# Designing a minibinder against an HPr domain-containing protein

How can a small protein hold on to a surface that mixes oily and charged groups? Hydrophobic side chains gain from being covered, whereas polar ones give up water on burial and need partners in return. This was the problem posed by a largely helical site on an HPr domain-containing protein from unclassified Nitrospinota.

Target sequence: METIAVIIKDELGLHAKPAFRLAQLANSFKSELLIENNERKVNGKSVLEILTLSANKGSEIKLVITGEDEKNAADGLKKLLNDSLGEGNGK

Starting binder, 68 residues: SFDIENMSKAELLKAADSLLPIGVKIIKAMENGEEEEEEEGDGKSPKAMFKRLEKLLDRIVKVYKRNN

Folding the sequences together gives this model.
């Protein structure tokens, strides 16, 4: 099991464009992805479920990745989140 | 297309799942610099298509959350 925490920096939050990108990447891995925000948990391979989070700028989301390729999935998802949504580049 | 307002959660999930590859193709076209040339002006540009897709998804999300 791999976990990633990120704070959303995008002014529009986790809106349609980043949600599509996130779901697309998650679907390229065999591992399952769970996204958590404020006690809500959604399937990270589902663009609809991702959008139901309504995660705004400044929100923390946690990705829980479980499967055979969980390390590769976590590396890819971490990069995507840092490039598109993330706080990770704010150092 | 379908009457989103009366679709079950499972039907809504399936509909949104089928939109994923379509949305990805549109996003890729937008990012490859396919600027709106507005050749027909009826929303066939990648940007116009994505805006319509966003509106469809917004409706799906609202109906999906209503049952929670």
């Amino acid at each position: 099991m791999e976990t990633i925490a990120v704070i959303i920096k995008d002014e529009l939050g986790l809106h349609a464009k980043p949600a599509f990108r996130l779901a697309q990447l998650a679907n390229s891995f065999k591992s399952e992805l769970l996204i958590e925000n404020n006690e809500r948990k959604v399937n990270g391979k589902s663009v609809l479920e991702i959008l139901t989070l309504s995660a705004n700028k400044g929100s923390e989301i946690k990705l829980v990745i479980t499967g055979e390729d969980e390390k590769n999935a976590a590396d890819g998802l971490k990069k995507l989140l840092n490039d598109s949504l993330g706080e990770g580049n704010g150092k | 297309s379908f009457d989103i307002e009366n679709m079950s959660k499972a039907e809504l999930l399936k509909a949104a799942d089928s939109l994923l590859p379509i949305g990805v193709k549109i996003i890729k076209a937008m990012e490859n610099g396919e600027e709106e040339e507005e050749e027909e002006g009826d929303g066939k540009s990648p940007k116009a298509m994505f805006k319509r897709l966003e509106k469809l998804l917004d409706r799906i999300v609202k109906v999906y959350k209503r049952n929670n």

All structures and changes in binding described here were predicted by computation, and none was measured.

The binder laid two helices across the site. Helix 1 ran from the target's L48 and E49, past F20 and Q24, to K17 and R21. Helix 2 ran from the target's A16 and F20 to L51, T52 and S54. Each step made swaps in the binder and was compared with the baseline, the best design up to that point.

## 1. V24I + I60M

When V24I + I60M was introduced, the complex with the target was predicted to be tighter. In helix 1, V24 had touched only the target's Q24, while isoleucine, one carbon larger, also reached F20. In helix 2, M60 merely grazed the target's L48, against which I60 had rested. The binder's K65 also gained a hydrogen bond to the backbone of the target's T52.

Better coverage of the F20 ring was a plausible source of the gain, although neither swap was tested alone. This variant became the baseline.

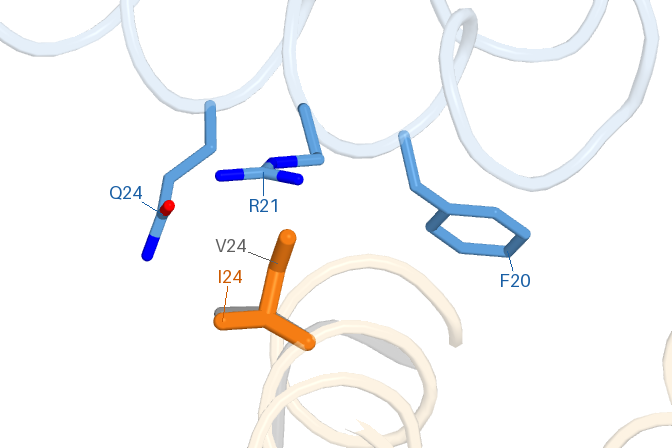
V24I near the target's F20, R21 and Q24, with the old side chain in gray, the new one in orange and target residues in blue. Dashes in these pictures mark polar contacts in a single prediction; a bond that most other predictions lack is treated as absent in the text.

## 2. L13K + I24E + M60I

In the L13K + I24E + M60I variant, the predicted interaction was greatly weakened. K13 kept leucine's contacts with the target's L48 and E49 and added a salt bridge to E49, and I60 again lay against L48. However, E24 lost the target's F20, and the binder's K65 lost its backbone hydrogen bond to T52.

Putting charges beside hydrophobic surface may have cost more than the salt bridge repaid. The baseline was kept.

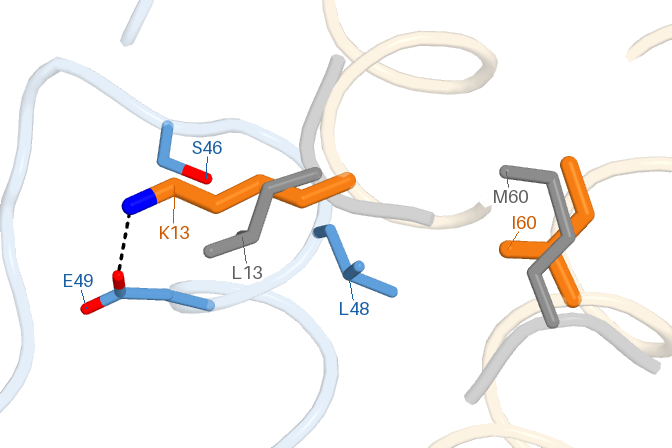
L13K and M60I with the target's S46, L48 and E49.

## 3. A16M + I24Q

Our model estimated that A16M + I24Q diminished binding. The binder's A16, in helix 1, had touched only the target's L48, and methionine extended to F20 and V47 as well. Glutamine at 24 kept the target's Q24 but lost F20, and the binder's L20 lost the target's A23.

Either crowding at 16 or the loss of hydrophobic cover at 24 could have been responsible. Neither swap was retained.

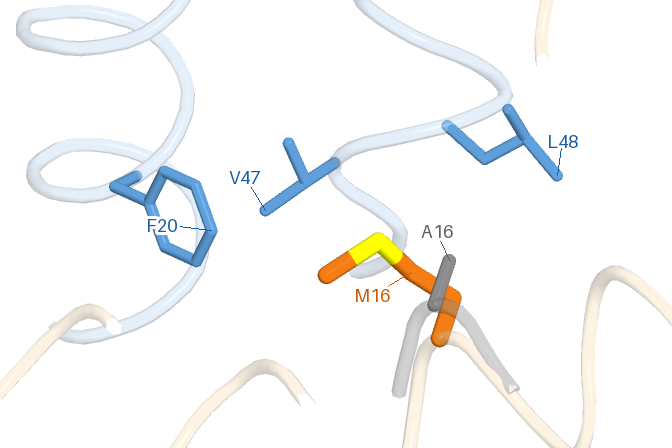
A16M beside the target's F20, V47 and L48.

## 4. A16F + I24T

The model predicted severely impaired binding for A16F + I24T. Phenylalanine at 16 spread across the target's V47, L48 and L51, while the smaller, more polar T24 fell short of F20.

As in step 3, a larger residue at 16 came with a more polar one at 24, so their effects could not be separated. Touching more of the target had again failed to improve the prediction, and the baseline stood.

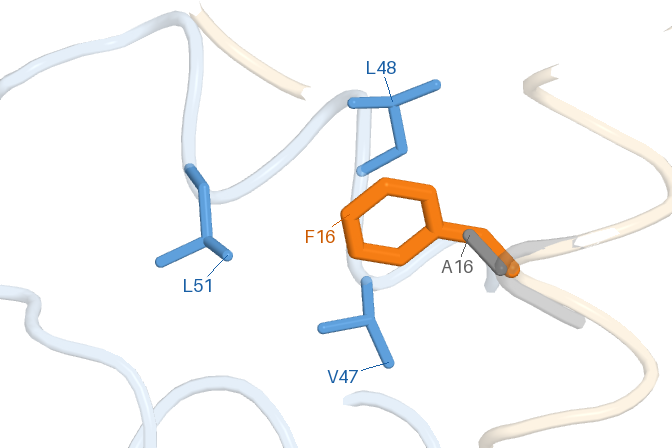
A16F among the target's V47, L48 and L51.

## 5. I27Q + E31M + F50Y

With I27Q + E31M + F50Y, the modelled complex was weaker. I27, in helix 1, had lain against the target's K17 and F20, but glutamine only brushed them and R21. Neutral M31 could not keep glutamate's salt bridge to the target's R21. In helix 2, Y50 held the target's F20 but lost phenylalanine's contacts with A16 and K17.

All three swaps thinned the same end of the interface, which probably explained the decline. They were discarded.

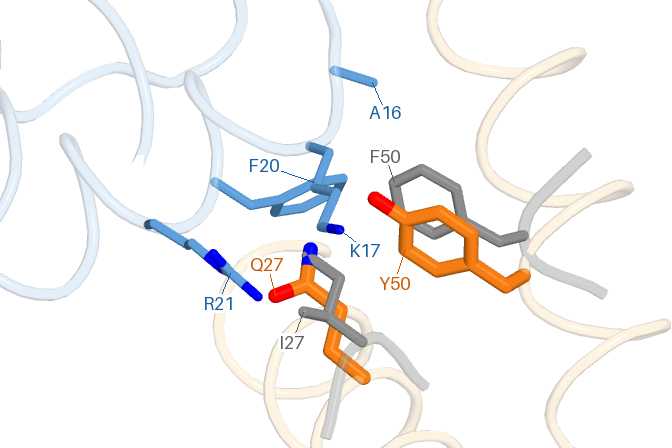
F50Y and I27Q with the target's A16, K17, F20 and R21.

## 6. K9R + A16S + N68Q

In the K9R + A16S + N68Q variant, the computed interaction was strengthened. Positions 9 and 68 made no lasting target contact before or after. S16 kept alanine's contact with the target's L48 and added a hydrogen bond to that residue's backbone. The binder's L57 also reached the target's V47.

Serine offers a hydroxyl with little added bulk, which suits a close approach to the backbone. That made A16S the likeliest contributor, though it was not isolated. All three swaps entered the baseline.

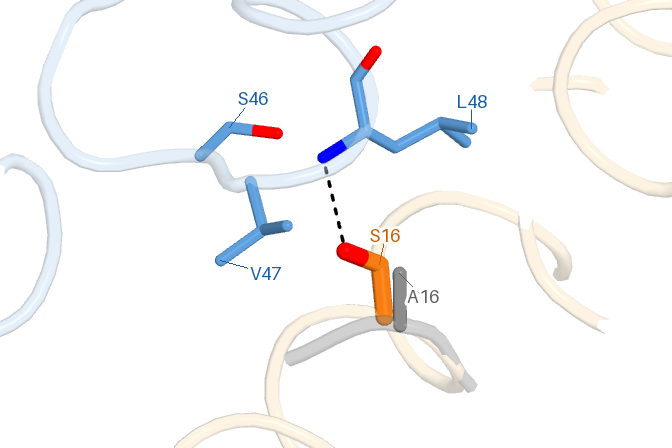
A16S next to the target's S46, V47 and L48.

## 7. I27Y + L53A

Our model estimated that I27Y + L53A sharply diminished binding. Y27 touched the target's K17 and R21 but left F20, and alanine at 53, in helix 2, was too short to keep leucine's contact with that ring. The binder also lost the E31 salt bridges and the S16 hydrogen bond.

Uncovering F20 from both helices may have loosened the wider interface. The step 6 baseline remained.

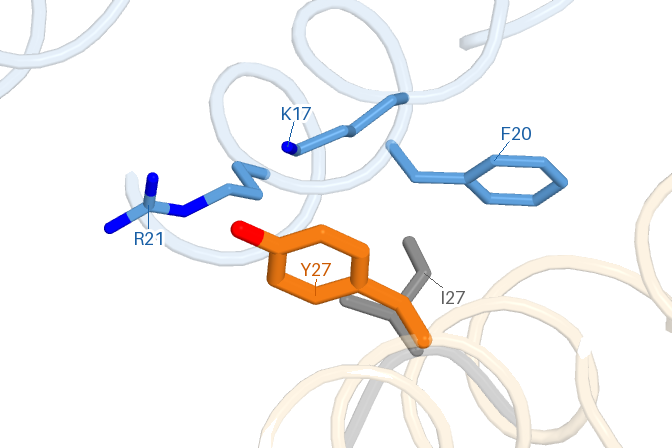
I27Y near the target's K17, F20 and R21.

## 8. L20Q + M60Y

For L20Q + M60Y, the model indicated essentially unaltered binding. The binder's L20, in helix 1, had covered the target's F20, A23 and Q24. Glutamine kept F20, reached V47 and formed hydrogen bonds to the backbone of K45 and V47. Y60 sat against the target's L48, as methionine did in this baseline.

The polar amide had found partners, which may have offset the lost hydrophobic contact. With no clear gain, the swaps were not kept.

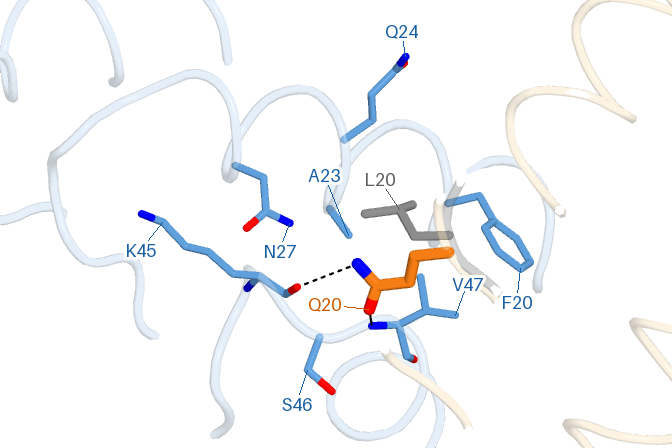
L20Q among target residues including F20, A23, Q24, K45 and V47.

## 9. L20I + K28R + K65F

When L20I + K28R + K65F was introduced, the predicted complex was about as tight as before. I20 kept the target's Q24 but traded F20 and A23 for V47. Position 28 hardly reached Q24 with either side chain. F65, in helix 2, still rested on the target's T52 but lacked lysine's hydrogen bonds to T52 and S54. The binder's S16 hydrogen bond also disappeared.

Removing a positive charge near the target's R40 may have compensated, but the contacts did not fully explain this tolerance. The baseline was unchanged.

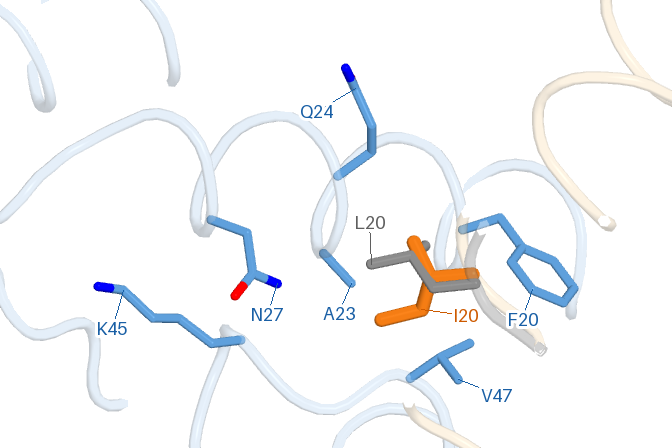
L20I with target residues including F20, A23, Q24 and V47.

## 10. F50L + L53W

In the F50L + L53W variant, the interaction was predicted to be much weaker. F50 had spanned the target's A16, K17 and F20, and L53 had met F20. Neither replacement kept a stable target contact, and the binder's S16 hydrogen bond was lost.

Both new residues were hydrophobic, so shape probably mattered: leucine may have lacked reach, and tryptophan may not have fitted. Both were rejected.

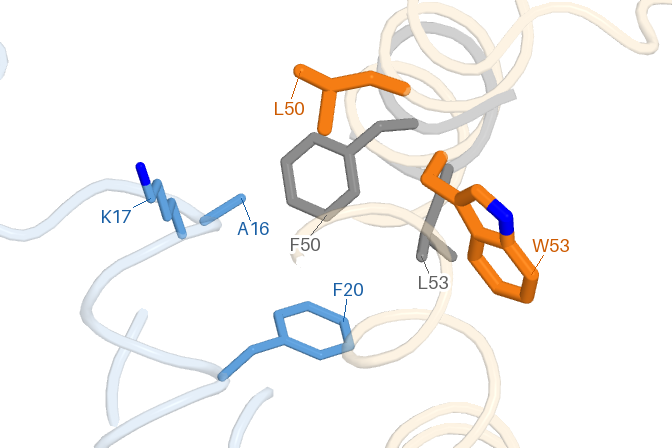
F50L and L53W with the target's A16, K17 and F20.

## 11. L57P + K65A

Our model estimated that L57P + K65A greatly diminished binding, and it could not place the binder reliably, so the new contacts were unknown. L57 had bridged the target's F20, V47 and L51, while K65 had made hydrogen bonds to T52 and S54.

Proline lacks a backbone NH and tends to disrupt helices. Since lysine at 65 had been replaceable in step 9, L57P was the stronger suspect. The baseline stayed.

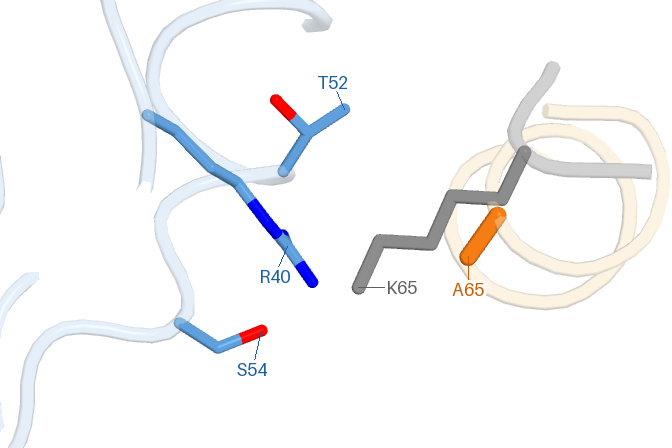
K65A with the target's R40, T52 and S54.

## 12. L19Y + L53K + E54K

The prediction for L19Y + L53K + E54K was heavily impaired binding, again without a trustworthy arrangement of the complex. In the baseline, L19 had skimmed the target's F20, L53 had pressed against it, and E54 had touched the target's A16.

The lysines may have removed hydrophobic cover and added positive charge near the target's basic K17, but no contacts could confirm this. Nothing was carried forward.

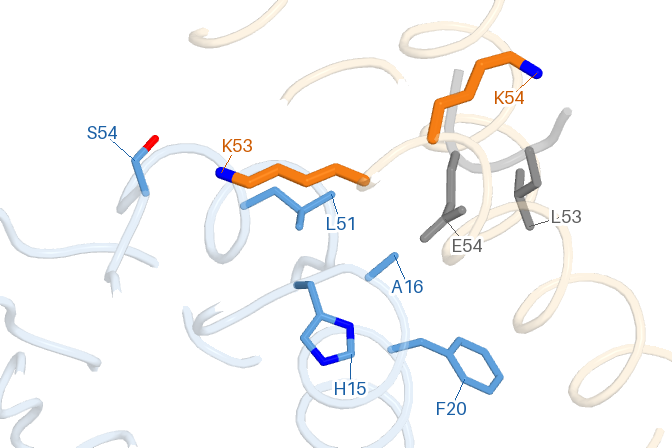
E54K and L53K with target residues including H15, A16 and F20.

## 13. L13R + L57A

Once L13R + L57A was introduced, the computed complex was weaker. R13 kept the target's E49 but lost L48. A57 only grazed the target's L51, giving up F20 and V47, and the binder's F50 also slipped off F20.

Losing both leucines probably left the target's hydrophobic surface poorly covered. The baseline was retained.

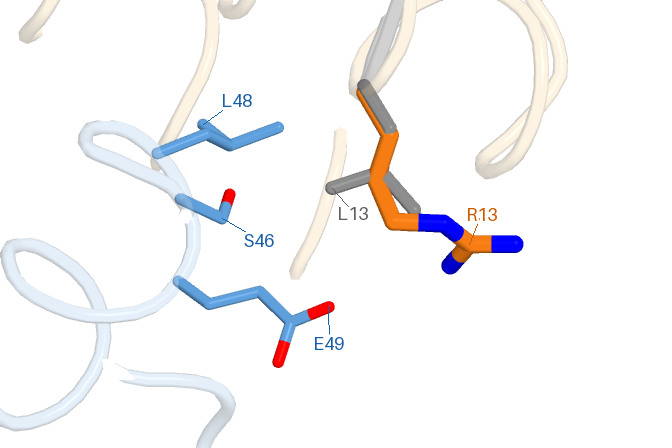
L13R beside the target's S46, L48 and E49.

## 14. I24M + E31D

In the I24M + E31D variant, the predicted interaction was roughly preserved. M24 kept the target's F20 and Q24 and also touched R21. D31, although shorter than glutamate, maintained the salt bridges to the target's K17 and R21.

Each swap conserved its position's chemistry, hydrophobic at 24 and acidic at 31, which likely explained the result. The baseline did not change.

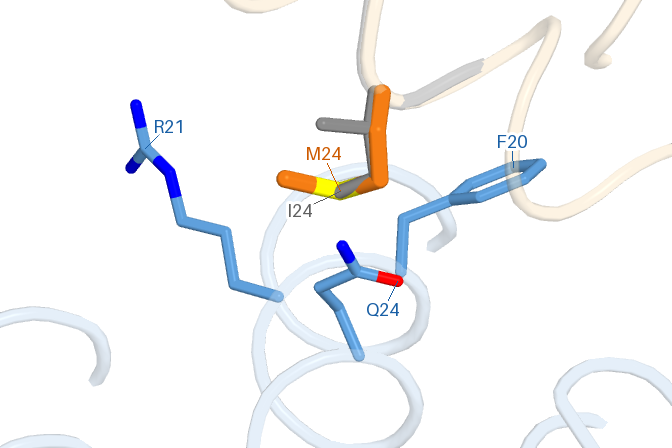
I24M near the target's F20, R21 and Q24.

## 15. S16R + E31M + Y64V

Our model estimated that S16R + E31M + Y64V strongly diminished binding, and it gave no dependable structure for the complex. Arginine put a long, charged chain where serine had met the backbone of the target's L48. Methionine removed the acid facing the target's K17 and R21. Valine replaced the helix 2 tyrosine that had covered the target's L48 and T52.

Any of these could have contributed, and none was adopted.

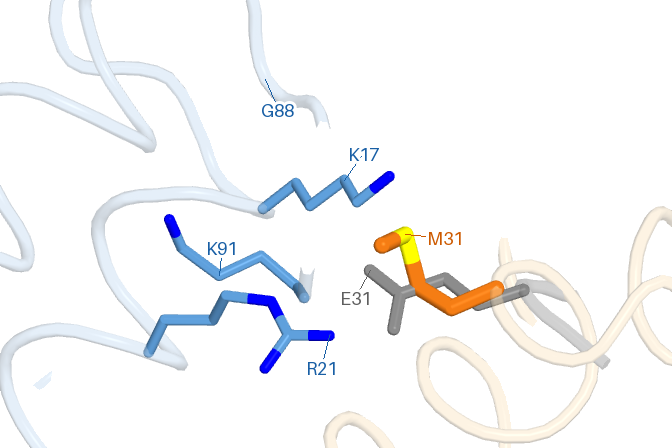
E31M, with the variant laid onto the earlier design's pose, shown with target residues including K17 and R21.

## 16. E31D + K65R

For E31D + K65R, modelled binding was largely unaltered. D31 again paired with the target's K17 and R21. R65 reproduced lysine's contact with the target's T52 and its hydrogen bonds to the T52 backbone and S54, while staying close to the like charge of R40.

The same charges met the same partners, consistent with the similar prediction. The baseline was kept.

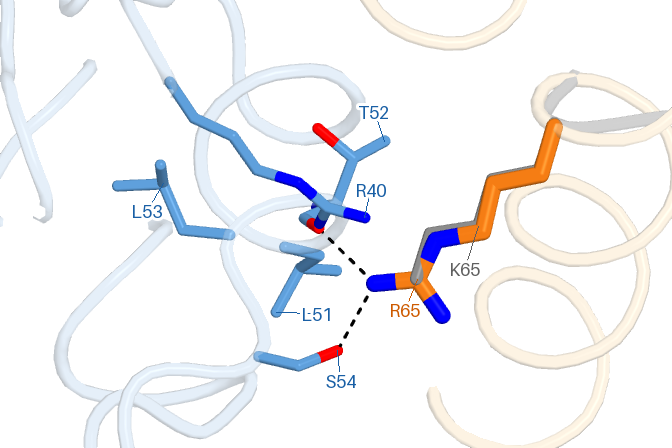
K65R with target residues including R40, T52 and S54.

## 17. L13N + V61Y + K65Q

When L13N + V61Y + K65Q was introduced, the predicted complex was far weaker. N13 formed a hydrogen bond to the target's E49 but left L48. Y61, in helix 2, kept the target's L51 and T52 and gained a hydrogen bond to S54, yet also lost L48. Q65 touched T52 without lysine's hydrogen bonds.

The new polar contacts apparently could not make up for uncovering L48 from both helices. The swaps were dropped.

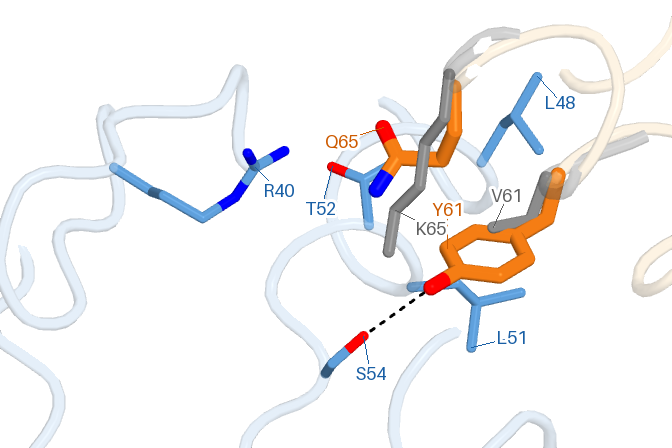
V61Y and K65Q with the target's R40, L48, L51, T52 and S54.

## What this target wants from a binder

The best design overall came from step 6 and carried K9R + A16S + V24I + I60M + N68Q. It was predicted to bind better than the start, with a confidently modelled interface.

Final sequence: SFDIENMSRAELLKASDSLLPIGIKIIKAMENGEEEEEEEGDGKSPKAMFKRLEKLLDRMVKVYKRNQ

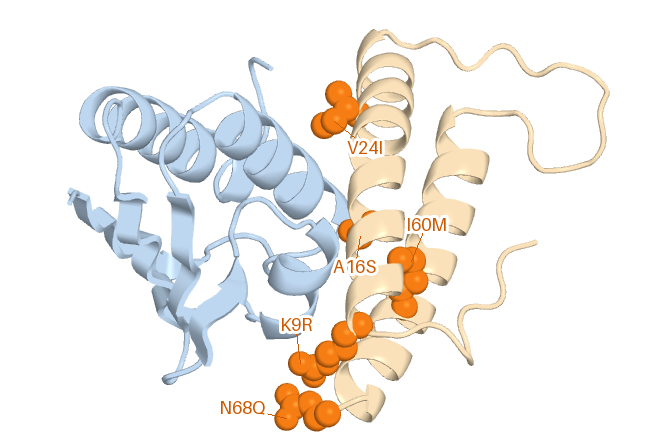
The whole final complex, with the target in pale blue, the binder in pale orange and side chains that differ from the start as orange spheres.

Because swaps came in groups, preferences at single positions remained inferences. The predictions favored well-fitted hydrophobic cover over two target residues, F20 and L48. Around F20, that meant the binder's I27, F50 and L53, with isoleucine or methionine at 24. Around L48, it meant the binder's L13, V61 and Y64, while L57 linked the two patches.

Among polar groups, the predictions favored a small serine at binder position 16 and an acid at 31, facing the target's K17 and R21. Binder positions 20, 60 and 65 were more permissive, accommodating glutamine or isoleucine at 20, tyrosine at 60, and arginine or phenylalanine at 65.

The predictions argued against bulk at 16, polar replacements at 13, 24 or 27, reshaping 50 and 53, and alanine or proline at 57. Above all, they disfavored giving up cover on the target's F20 or L48 in exchange for a salt bridge or hydrogen bond at the rim.